Side-chain requirements of a nanobody against a tetratricopeptide repeat protein

A binding site that mixes nonpolar side chains with amides and charged groups poses a problem of balance: covering the former is generally favourable, whereas burying the latter costs hydrogen bonds to water. The largely helical site on the target studied here, a tetratricopeptide repeat protein from Nitrososphaerota, was of this kind. The binder was a 125-residue nanobody. All structures, and every judgement of whether a change strengthened, weakened or preserved binding, were computed rather than measured.

The target sequence, possibly one domain of the protein, was: MAPLFRYPKRRLRKMVQKGEYAEALQYGMSIEPEYAEDHDFLFIMGSIYYIMEEPRSAIKYLDHAVSLRPDDIEALMLMTNAHLSLKQRQEAASCCMHILKVDPGHTEAKSLLGDLQG

The starting nanobody was: QVQLVESGGGSVQAGGSLRLSCAASGSTSSIRTMGWFRQAPGKEREGVAALLTSNGSTYYANSVKGRFTVSLDNAKNTVYLQMNSLKPEDTALYYCAASRVPLLGTIHDYLYPYWGQGTQVTVSA

Predicted complex (target, then binder):
């Protein structure tokens, strides 16, 4: 039987699903050298930091995830939320414009961009 | 802590409607996102809909857009899922979930720390 440490991303996701966020970050940092260019890893790490109300760290990981998959609207939406929590209106607007480039009909991004530029 | 209790599940024929309720109790003022998820037999749990408590903004999975509506009654700390034009493919155990941070545009179950026990929805052909 293969233990979960042979499947590091699966183990990381399971820790997050259990609400073990601090433990998940610690584990994620230990495997980061191997997964530093893996979009799913970066997205999960950014998500955990955001949930733990560490938006600057969240943005770092999510920005890297977006650099690997520029059409990842979910990562862009989390980045938008993280920028807003830091009151970084211009940066949040930039994320919304990026979302609209990928999906011009994206209702939430349109509404947010209108509020941020008004 | 936050406790979530779903209700309103049941059996309907295809084309019918159901309204699910999720009553939140405990530290409810800290909730920023309410979400609905479902799990069909033999499938992974998937996100259905989400709502931001601050302004009522909503998000829907593509498979339910136009048929399902999520809404919030702040006075009752209750979120609803109105499910119209139901299909057999909508048969699942439906869960309510909550998070203390905004999560609009992202409905991955691992982002939600608080969960109800689920209510069954069965749609017959």
């Amino acid at each position: 039987m293969a233990p979960l440490f042979r499947y590091p991303k699966r183990r990381l996701r399971k820790m997050v699903q259990k609400g073990e966020y601090a433990e998940a970050l610690q584990y994620g940092m230990s495997i980061e050298p191997e997964y530093a260019e893996d979009h799913d890893f970066l997205f999960i790490m950014g998500s955990i930091y955001y949930i733990m109300e560490e938006p600057r760290s969240a943005i770092k990981y999510l920005d890297h995830a977006v650099s690997l998959r520029p059409d990842d609207i979910e990562a862009l939406m989390l980045m938008t939320n993280a920028h807003l929590s830091l009151k970084q209106r211009q940066e949040a607007a930039s994320c919304c414009m990026h979302i609209l480039k990928v999906d011009p009909g994206h209702t939430e991004a349109k509404s947010l961009l209108g509020d941020l530029q008004g | 802590q936050v406790q979530l209790v779903e209700s309103g599940g049941g059996s309907v024929q295809a084309g019918g409607s159901l309204r699910l309720s999720c009553a939140a109790s405990g530290s409810t003022s800290s909730i920023r996102t309410m979400g609905w998820f479902r799990q069909a037999p033999g499938k992974e749990r998937e996100g259905v809909a989400a709502l931001l408590t601050s302004n009522g903004s909503t998000y829907y999975a593509n498979s339910v857009k136009g048929r399902f509506t999520v809404s919030l009654d702040n006075a009752k700390n209750t979120v609803y899922l109105q499910m119209n034009s139901l299909k057999p493919e909508d048969t699942a155990l439906y869960y309510c979930a909550a998070s203390r941070v905004p999560l609009l545009g992202t409905i991955h179950d691992y982002l939600y720390p608080y969960w109800g026990q689920g209510t069954q929805v069965t749609v017959s052909a």

Residues were numbered sequentially along each chain, without an antibody numbering scheme. The starting binder relied on its CDR3 loop, in which V101, P102 and L103 gathered around target Y50. Binder L104 met target E108, H108 hydrogen-bonded to target E74, Y110 covered target V16, Q17 and I44, L111 lay against target S47 and I51, and P113 rested on target Y21. Each trial modified the best design so far, termed the reference.

In the first trial, the P102T+L104T+Y112F variant was predicted to perform better against the target than the starting design. T102 preserved the backbone hydrogen bond to target Y50, and F112, like the tyrosine, only grazed target Y21. Position 104 exchanged its contact with target E108 for backbone and side-chain hydrogen bonds to target N81 and packing against target L112, while binder Y59 took up the contact with E108. Pairing a hydroxyl with an amide plausibly helped, although no change was isolated. This variant became the reference.

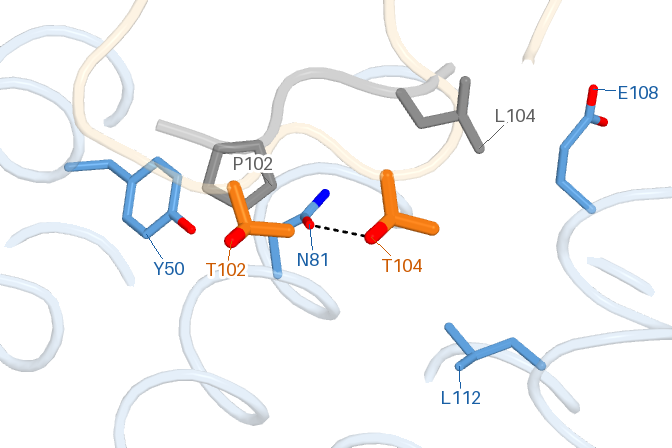
L104T and P102T near target Y50, N81, E108 and L112, with old side chains in gray, new ones in orange and target residues in blue. Dashes in these pictures mark polar contacts in a single prediction; the description keeps to bonds found in a majority of the models.

After T102N+D109S, the predicted affinity was lower, and the reference was kept. N102 retained the backbone bond to target Y50, and S109 brushed target Q17, where the aspartate had lacked a stable partner. Binder Y110 also reached target R13. These contacts did not explain the decline.

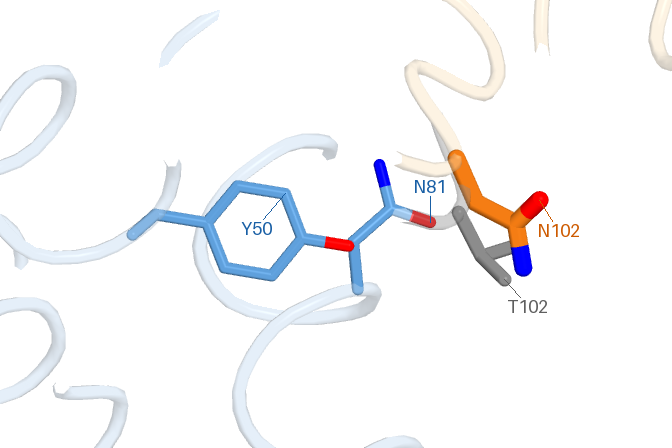
T102N beside target Y50 and N81.

Computationally, the binder carrying S57R+T106L bound far more favourably than the reference. In CDR2, S57 had made no lasting contact, whereas the longer, positively charged arginine formed a hydrogen bond to target S111 and a salt bridge with target D115. In CDR3, T106 had only skimmed target E74, M77 and N81, but leucine settled against M77 and L78, a nonpolar patch suited to it. Binder Y110 also gained a hydrogen bond to target E74. Either change could have driven the gain, and both were carried forward.

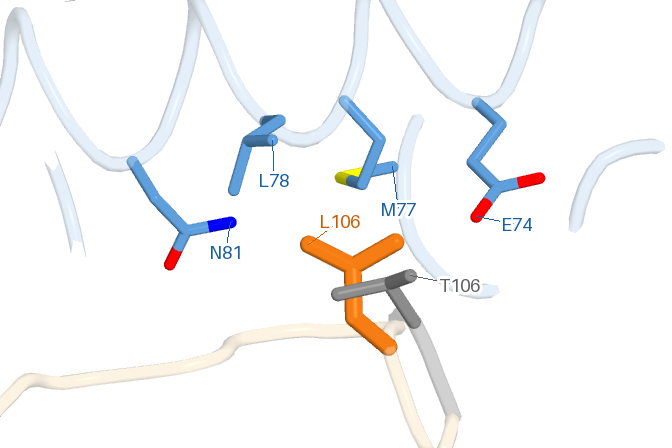
T106L with target E74, M77, L78 and N81.

With R57T+H108Y, interaction with the target was predicted to be essentially unaffected, so the reference stood. T57 lost the bonds to target S111 and D115, and Y108 lay against target E74 without the histidine's hydrogen bond. Either these polar links contributed little, or something compensated, perhaps the new contact of binder Y110 with target S47.

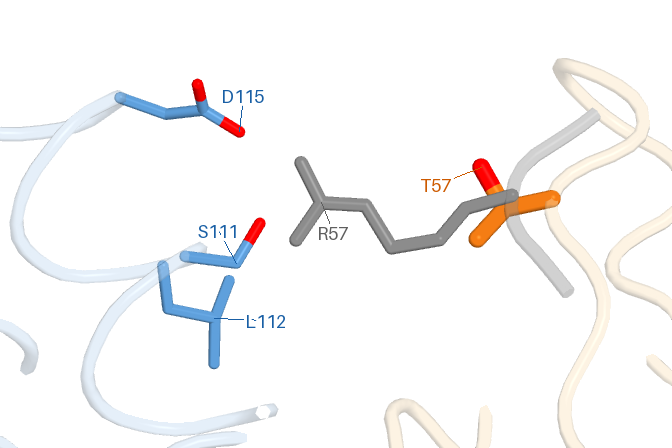
R57T with target S111, L112 and D115.

In models of the complex, the R57N+F112N variant bound far less favourably than the reference. N57 also lost target S111 and D115, N112 remained at the margin of target Y21, and binder Y110 lost its bond to target E74. Since removing the arginine had just been tolerated, the missing salt bridge was an insufficient explanation. The ring at binder position 112 may have supported the loop's shape.

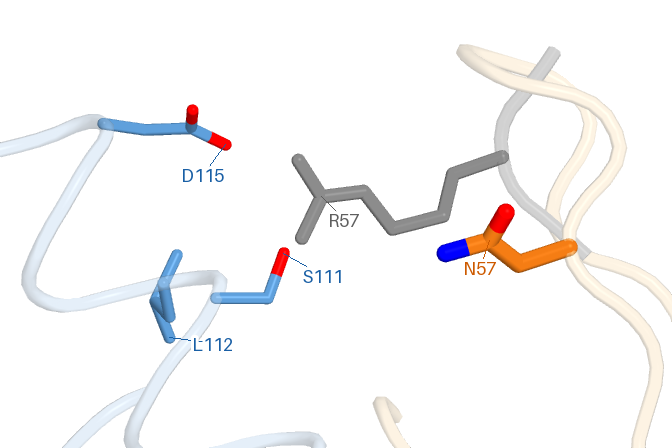
R57N with target S111, L112 and D115.

Against the target, the R100M+V101D+T104S variant was predicted to perform far worse than the reference. M100 lost a faint contact with target E53, D101 left target Y50 and bonded to target Y21, and S104 bonded to Y50 in place of target N81. The binder shifted, breaking the contacts of its T102 and L103 with Y50, and its R57 switched from target D115 to E108. A carboxylate against the nonpolar target I51 was a plausible cause, though D101 was not tested alone.

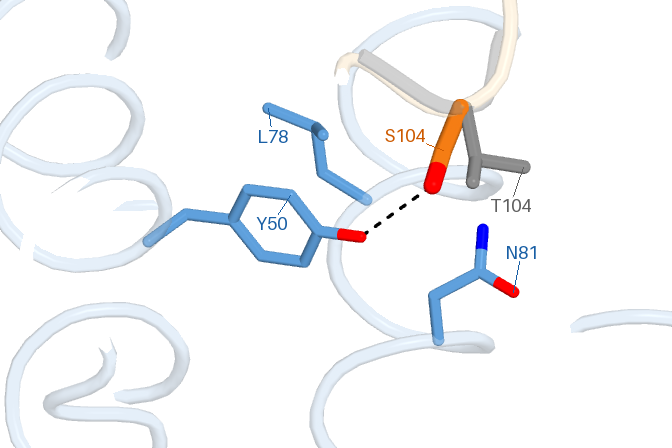
T104S near target Y50, L78 and N81, with the old binder superimposed on the new pose.

After Y110F+L111F+P113W, the computed affinity was lower than that of the reference. Lacking a hydroxyl, F110 lost the bond to target E74 and lay against target R13, V16 and Q17. F111 spread across target S47, I51 and L78, and W113 added I51 to its contact with target Y21. However, binder H108 no longer bonded to E74, and L103 left target Y50, suggesting that the added bulk displaced useful contacts.

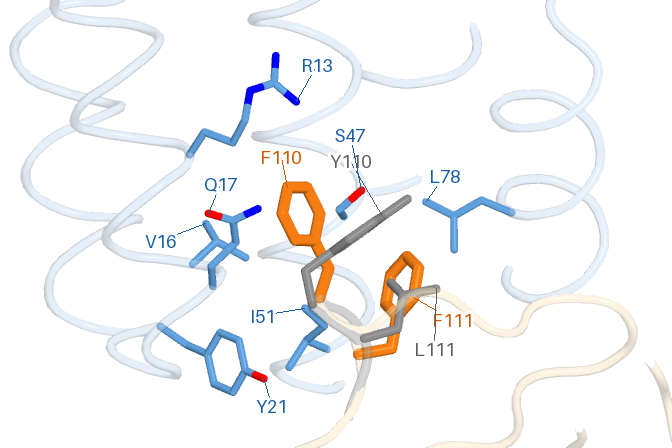
Y110F and L111F among target R13, V16, Q17, Y21, S47, I51 and L78.

In the calculations, the binder carrying V101I+T104V bound comparably to the reference, which was retained. I101 covered target Y50 and I51 as valine had. V104 lost the side-chain bond to target N81 but kept the backbone bond and met target L112, so the hydroxyl appeared dispensable. Elsewhere, bonds from binder R45 and D109 to target Q17 may have offset those lost at target E74.

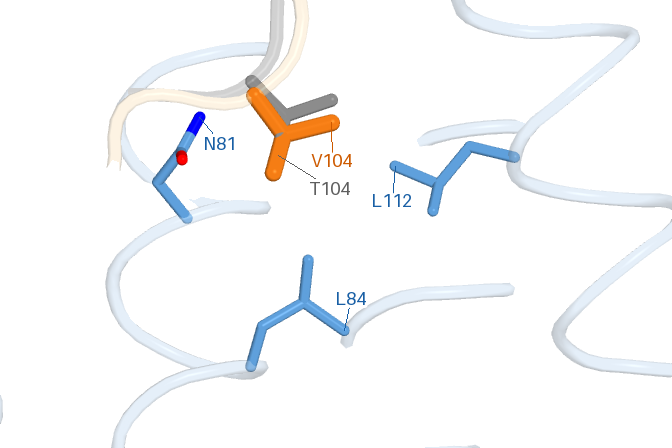
T104V with target N81, L84 and L112.

With H108N+Y110L, interaction with the target was predicted to be favoured over that of the reference. N108, whose amide can donate a hydrogen bond, reproduced the histidine's bonding and packing at target E74. L110 gave up target F43 and E74, lay against target V16 and Q17, and kept the backbone bond to target Y21. Binder L111 gained target S47, while V101 lost target I51. Smaller side chains may have let the loop seat more easily, but the contacts gave no clear reason. This variant became the reference.

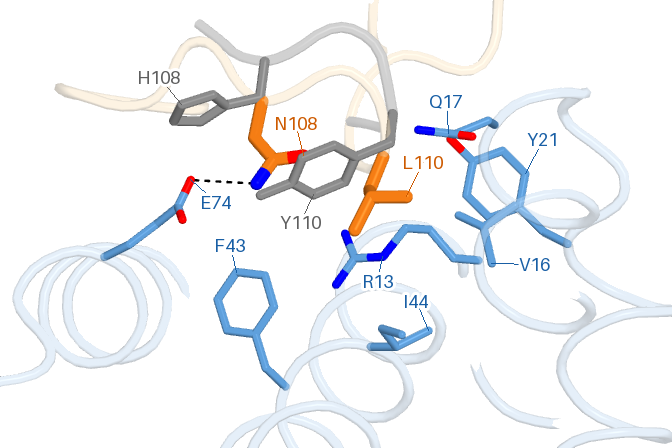
Y110L and H108N among target R13, V16, Q17, Y21, F43, I44 and E74.

In the modelled complex, the Y59R+S99I+L106M variant bound far less favourably than the new reference. Despite its complementary charge, R59 scarcely reached target E108, against which the tyrosine had rested. I99 engaged target I51 more fully, and M106 added target E74 to M77 and L78, but binder L110 lost its backbone bond to target Y21. The extra packing apparently failed to repay these losses.

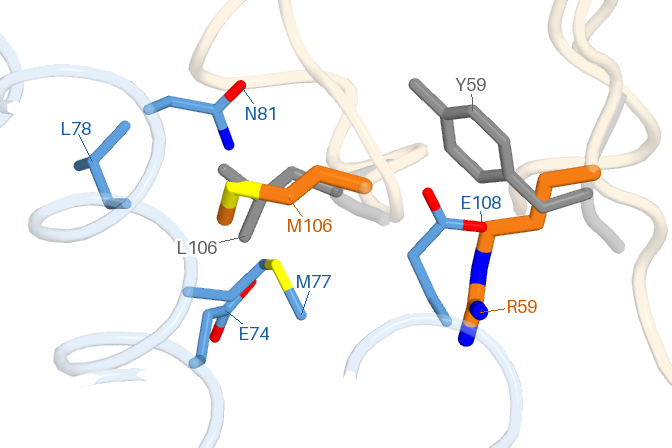
L106M and Y59R with target E74, M77, L78, N81 and E108.

The V101L+L103F variant was predicted to perform worse against the target than the reference. Both larger residues stayed on target Y50, with L101 extending to target I51 and E53, and F103 to target N81. The backbone bond from binder L110 to target Y21 again disappeared, suggesting that bulk in one part of the loop disturbed another.

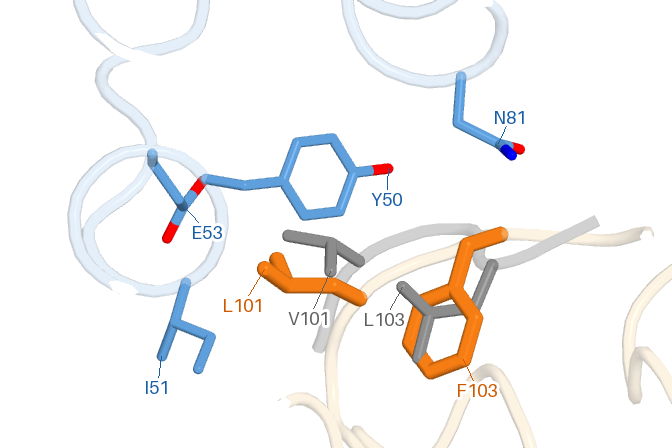
V101L and L103F with target Y50, I51, E53 and N81.

After N108A+L110Y+L111I, the expected affinity was lower than that of the reference. A108 could not hydrogen-bond to target E74 through its side chain, although the restored Y110 did. I111 kept target I51 but lost S47 and L78, perhaps because isoleucine branches closer to the backbone than leucine. Any of the changes could have contributed.

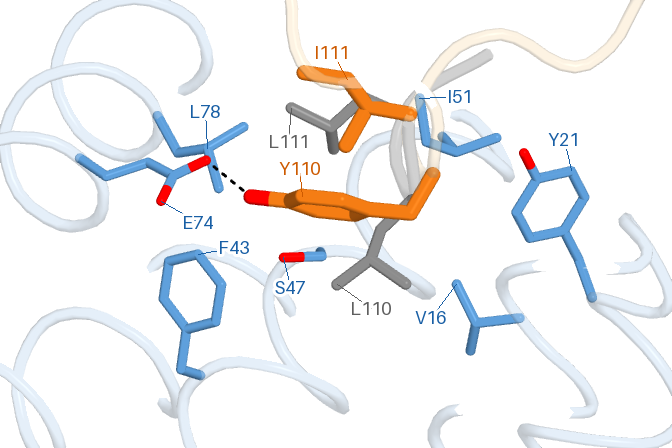
L110Y and L111I among target V16, Y21, F43, S47, I51, E74 and L78.

Computationally, the binder carrying S99V+L111A bound far less favourably than the reference. V99 lost only a marginal contact with target I51. L111, by contrast, had spanned target S47, I51 and L78, and alanine merely grazed I51. Leaving this largely nonpolar patch unfilled was the likelier cause.

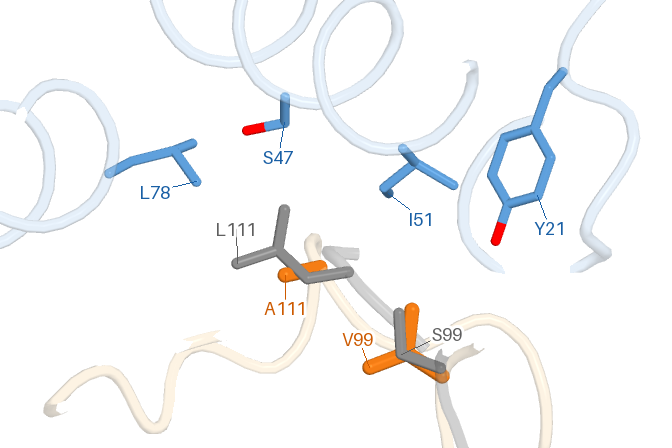
L111A and S99V with target Y21, S47, I51 and L78.

With L111F+F112W, interaction with the target was predicted to be strongly disfavoured relative to the reference. F111 kept the leucine's partners and added target F43 and E74, while W112 stayed at the edge of target Y21. The broader contact did not account for the result. The phenyl ring may have crowded the site, or tryptophan may have strained the loop.

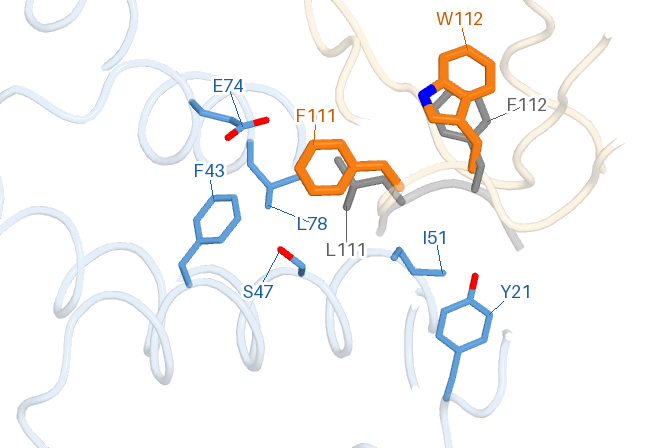
L111F and F112W among target Y21, F43, S47, I51, E74 and L78.

In models of the complex, the R57I+S99H+R100H variant bound far less favourably than the reference. I57 lost the bonds to target S111 and D115, and H100 no longer approached target E53, so positive charge was withdrawn near acidic residues. H99 moved onto target I51, while binder L111 lost that contact and L110 lost its backbone bond to target Y21. H99 may therefore have competed with L111 for space.

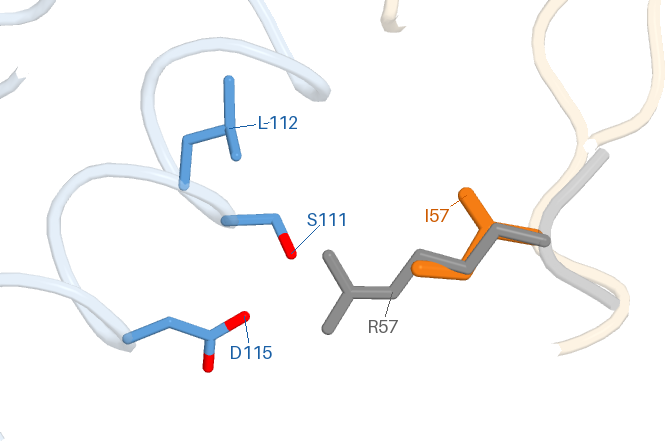
R57I with target S111, L112 and D115.

Against the target, the Y59I+L110I variant was predicted to perform on par with the reference, which was kept. I59 preserved the packing against target E108. I110 exchanged target Q17 for F43 and S47 while retaining V16 and the backbone bond to Y21. Both positions thus seemed to accept another sizeable hydrophobic side chain.

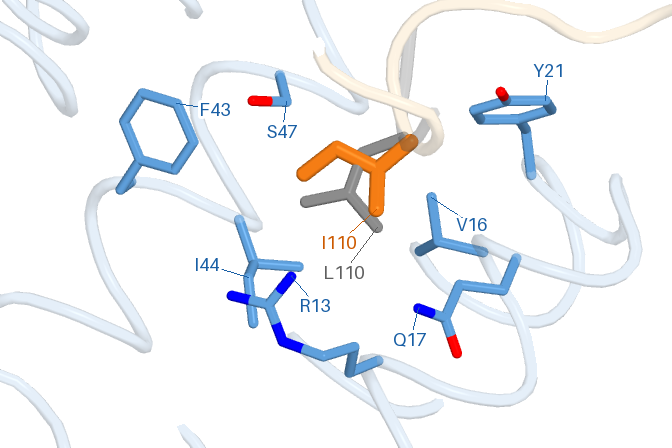
L110I among target R13, V16, Q17, Y21, F43, I44 and S47.

The best design overall came from the ninth trial and carried S57R+P102T+L104T+T106L+H108N+Y110L+Y112F. It was predicted to bind far better than the starting nanobody, and its interface was modelled with confidence.

Its sequence was: QVQLVESGGGSVQAGGSLRLSCAASGSTSSIRTMGWFRQAPGKEREGVAALLTSNGRTYYANSVKGRFTVSLDNAKNTVYLQMNSLKPEDTALYYCAASRVTLTGLINDLLFPYWGQGTQVTVSA

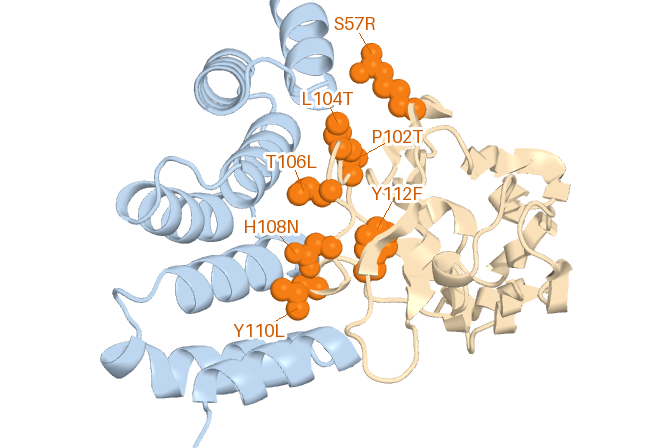
The final complex, with the target in pale blue, the binder in pale orange and side chains differing from the start as orange spheres.

Taken together, the predictions favoured a CDR3 with medium-sized nonpolar side chains, although every trial combined changes and individual roles remained inferences. Binder V101 and L103 covered target Y50, L106 covered target M77 and L78, L111 spanned target S47, I51 and L78, and P113 rested on target Y21. Leucine or isoleucine suited binder position 110 beside target V16, and threonine or valine suited position 104. Backbone hydrogen bonds from positions 102, 104 and 110 to target Y50, N81 and Y21, respectively, held the loop, alongside a compact donor at 108 facing target E74. In CDR2, tyrosine or isoleucine served at 59, and arginine at 57 complemented target D115 without proving indispensable.

The predictions disfavoured variants that shrank, enlarged or rebranched binder L111, placed a charge at 101, enlarged 101 and 103 together, put a larger residue at 99, or replaced F112 with asparagine or tryptophan. Added contact was often unrewarded, and the models favoured side chains that filled the nonpolar patches while leaving the loop's backbone hydrogen bonds intact.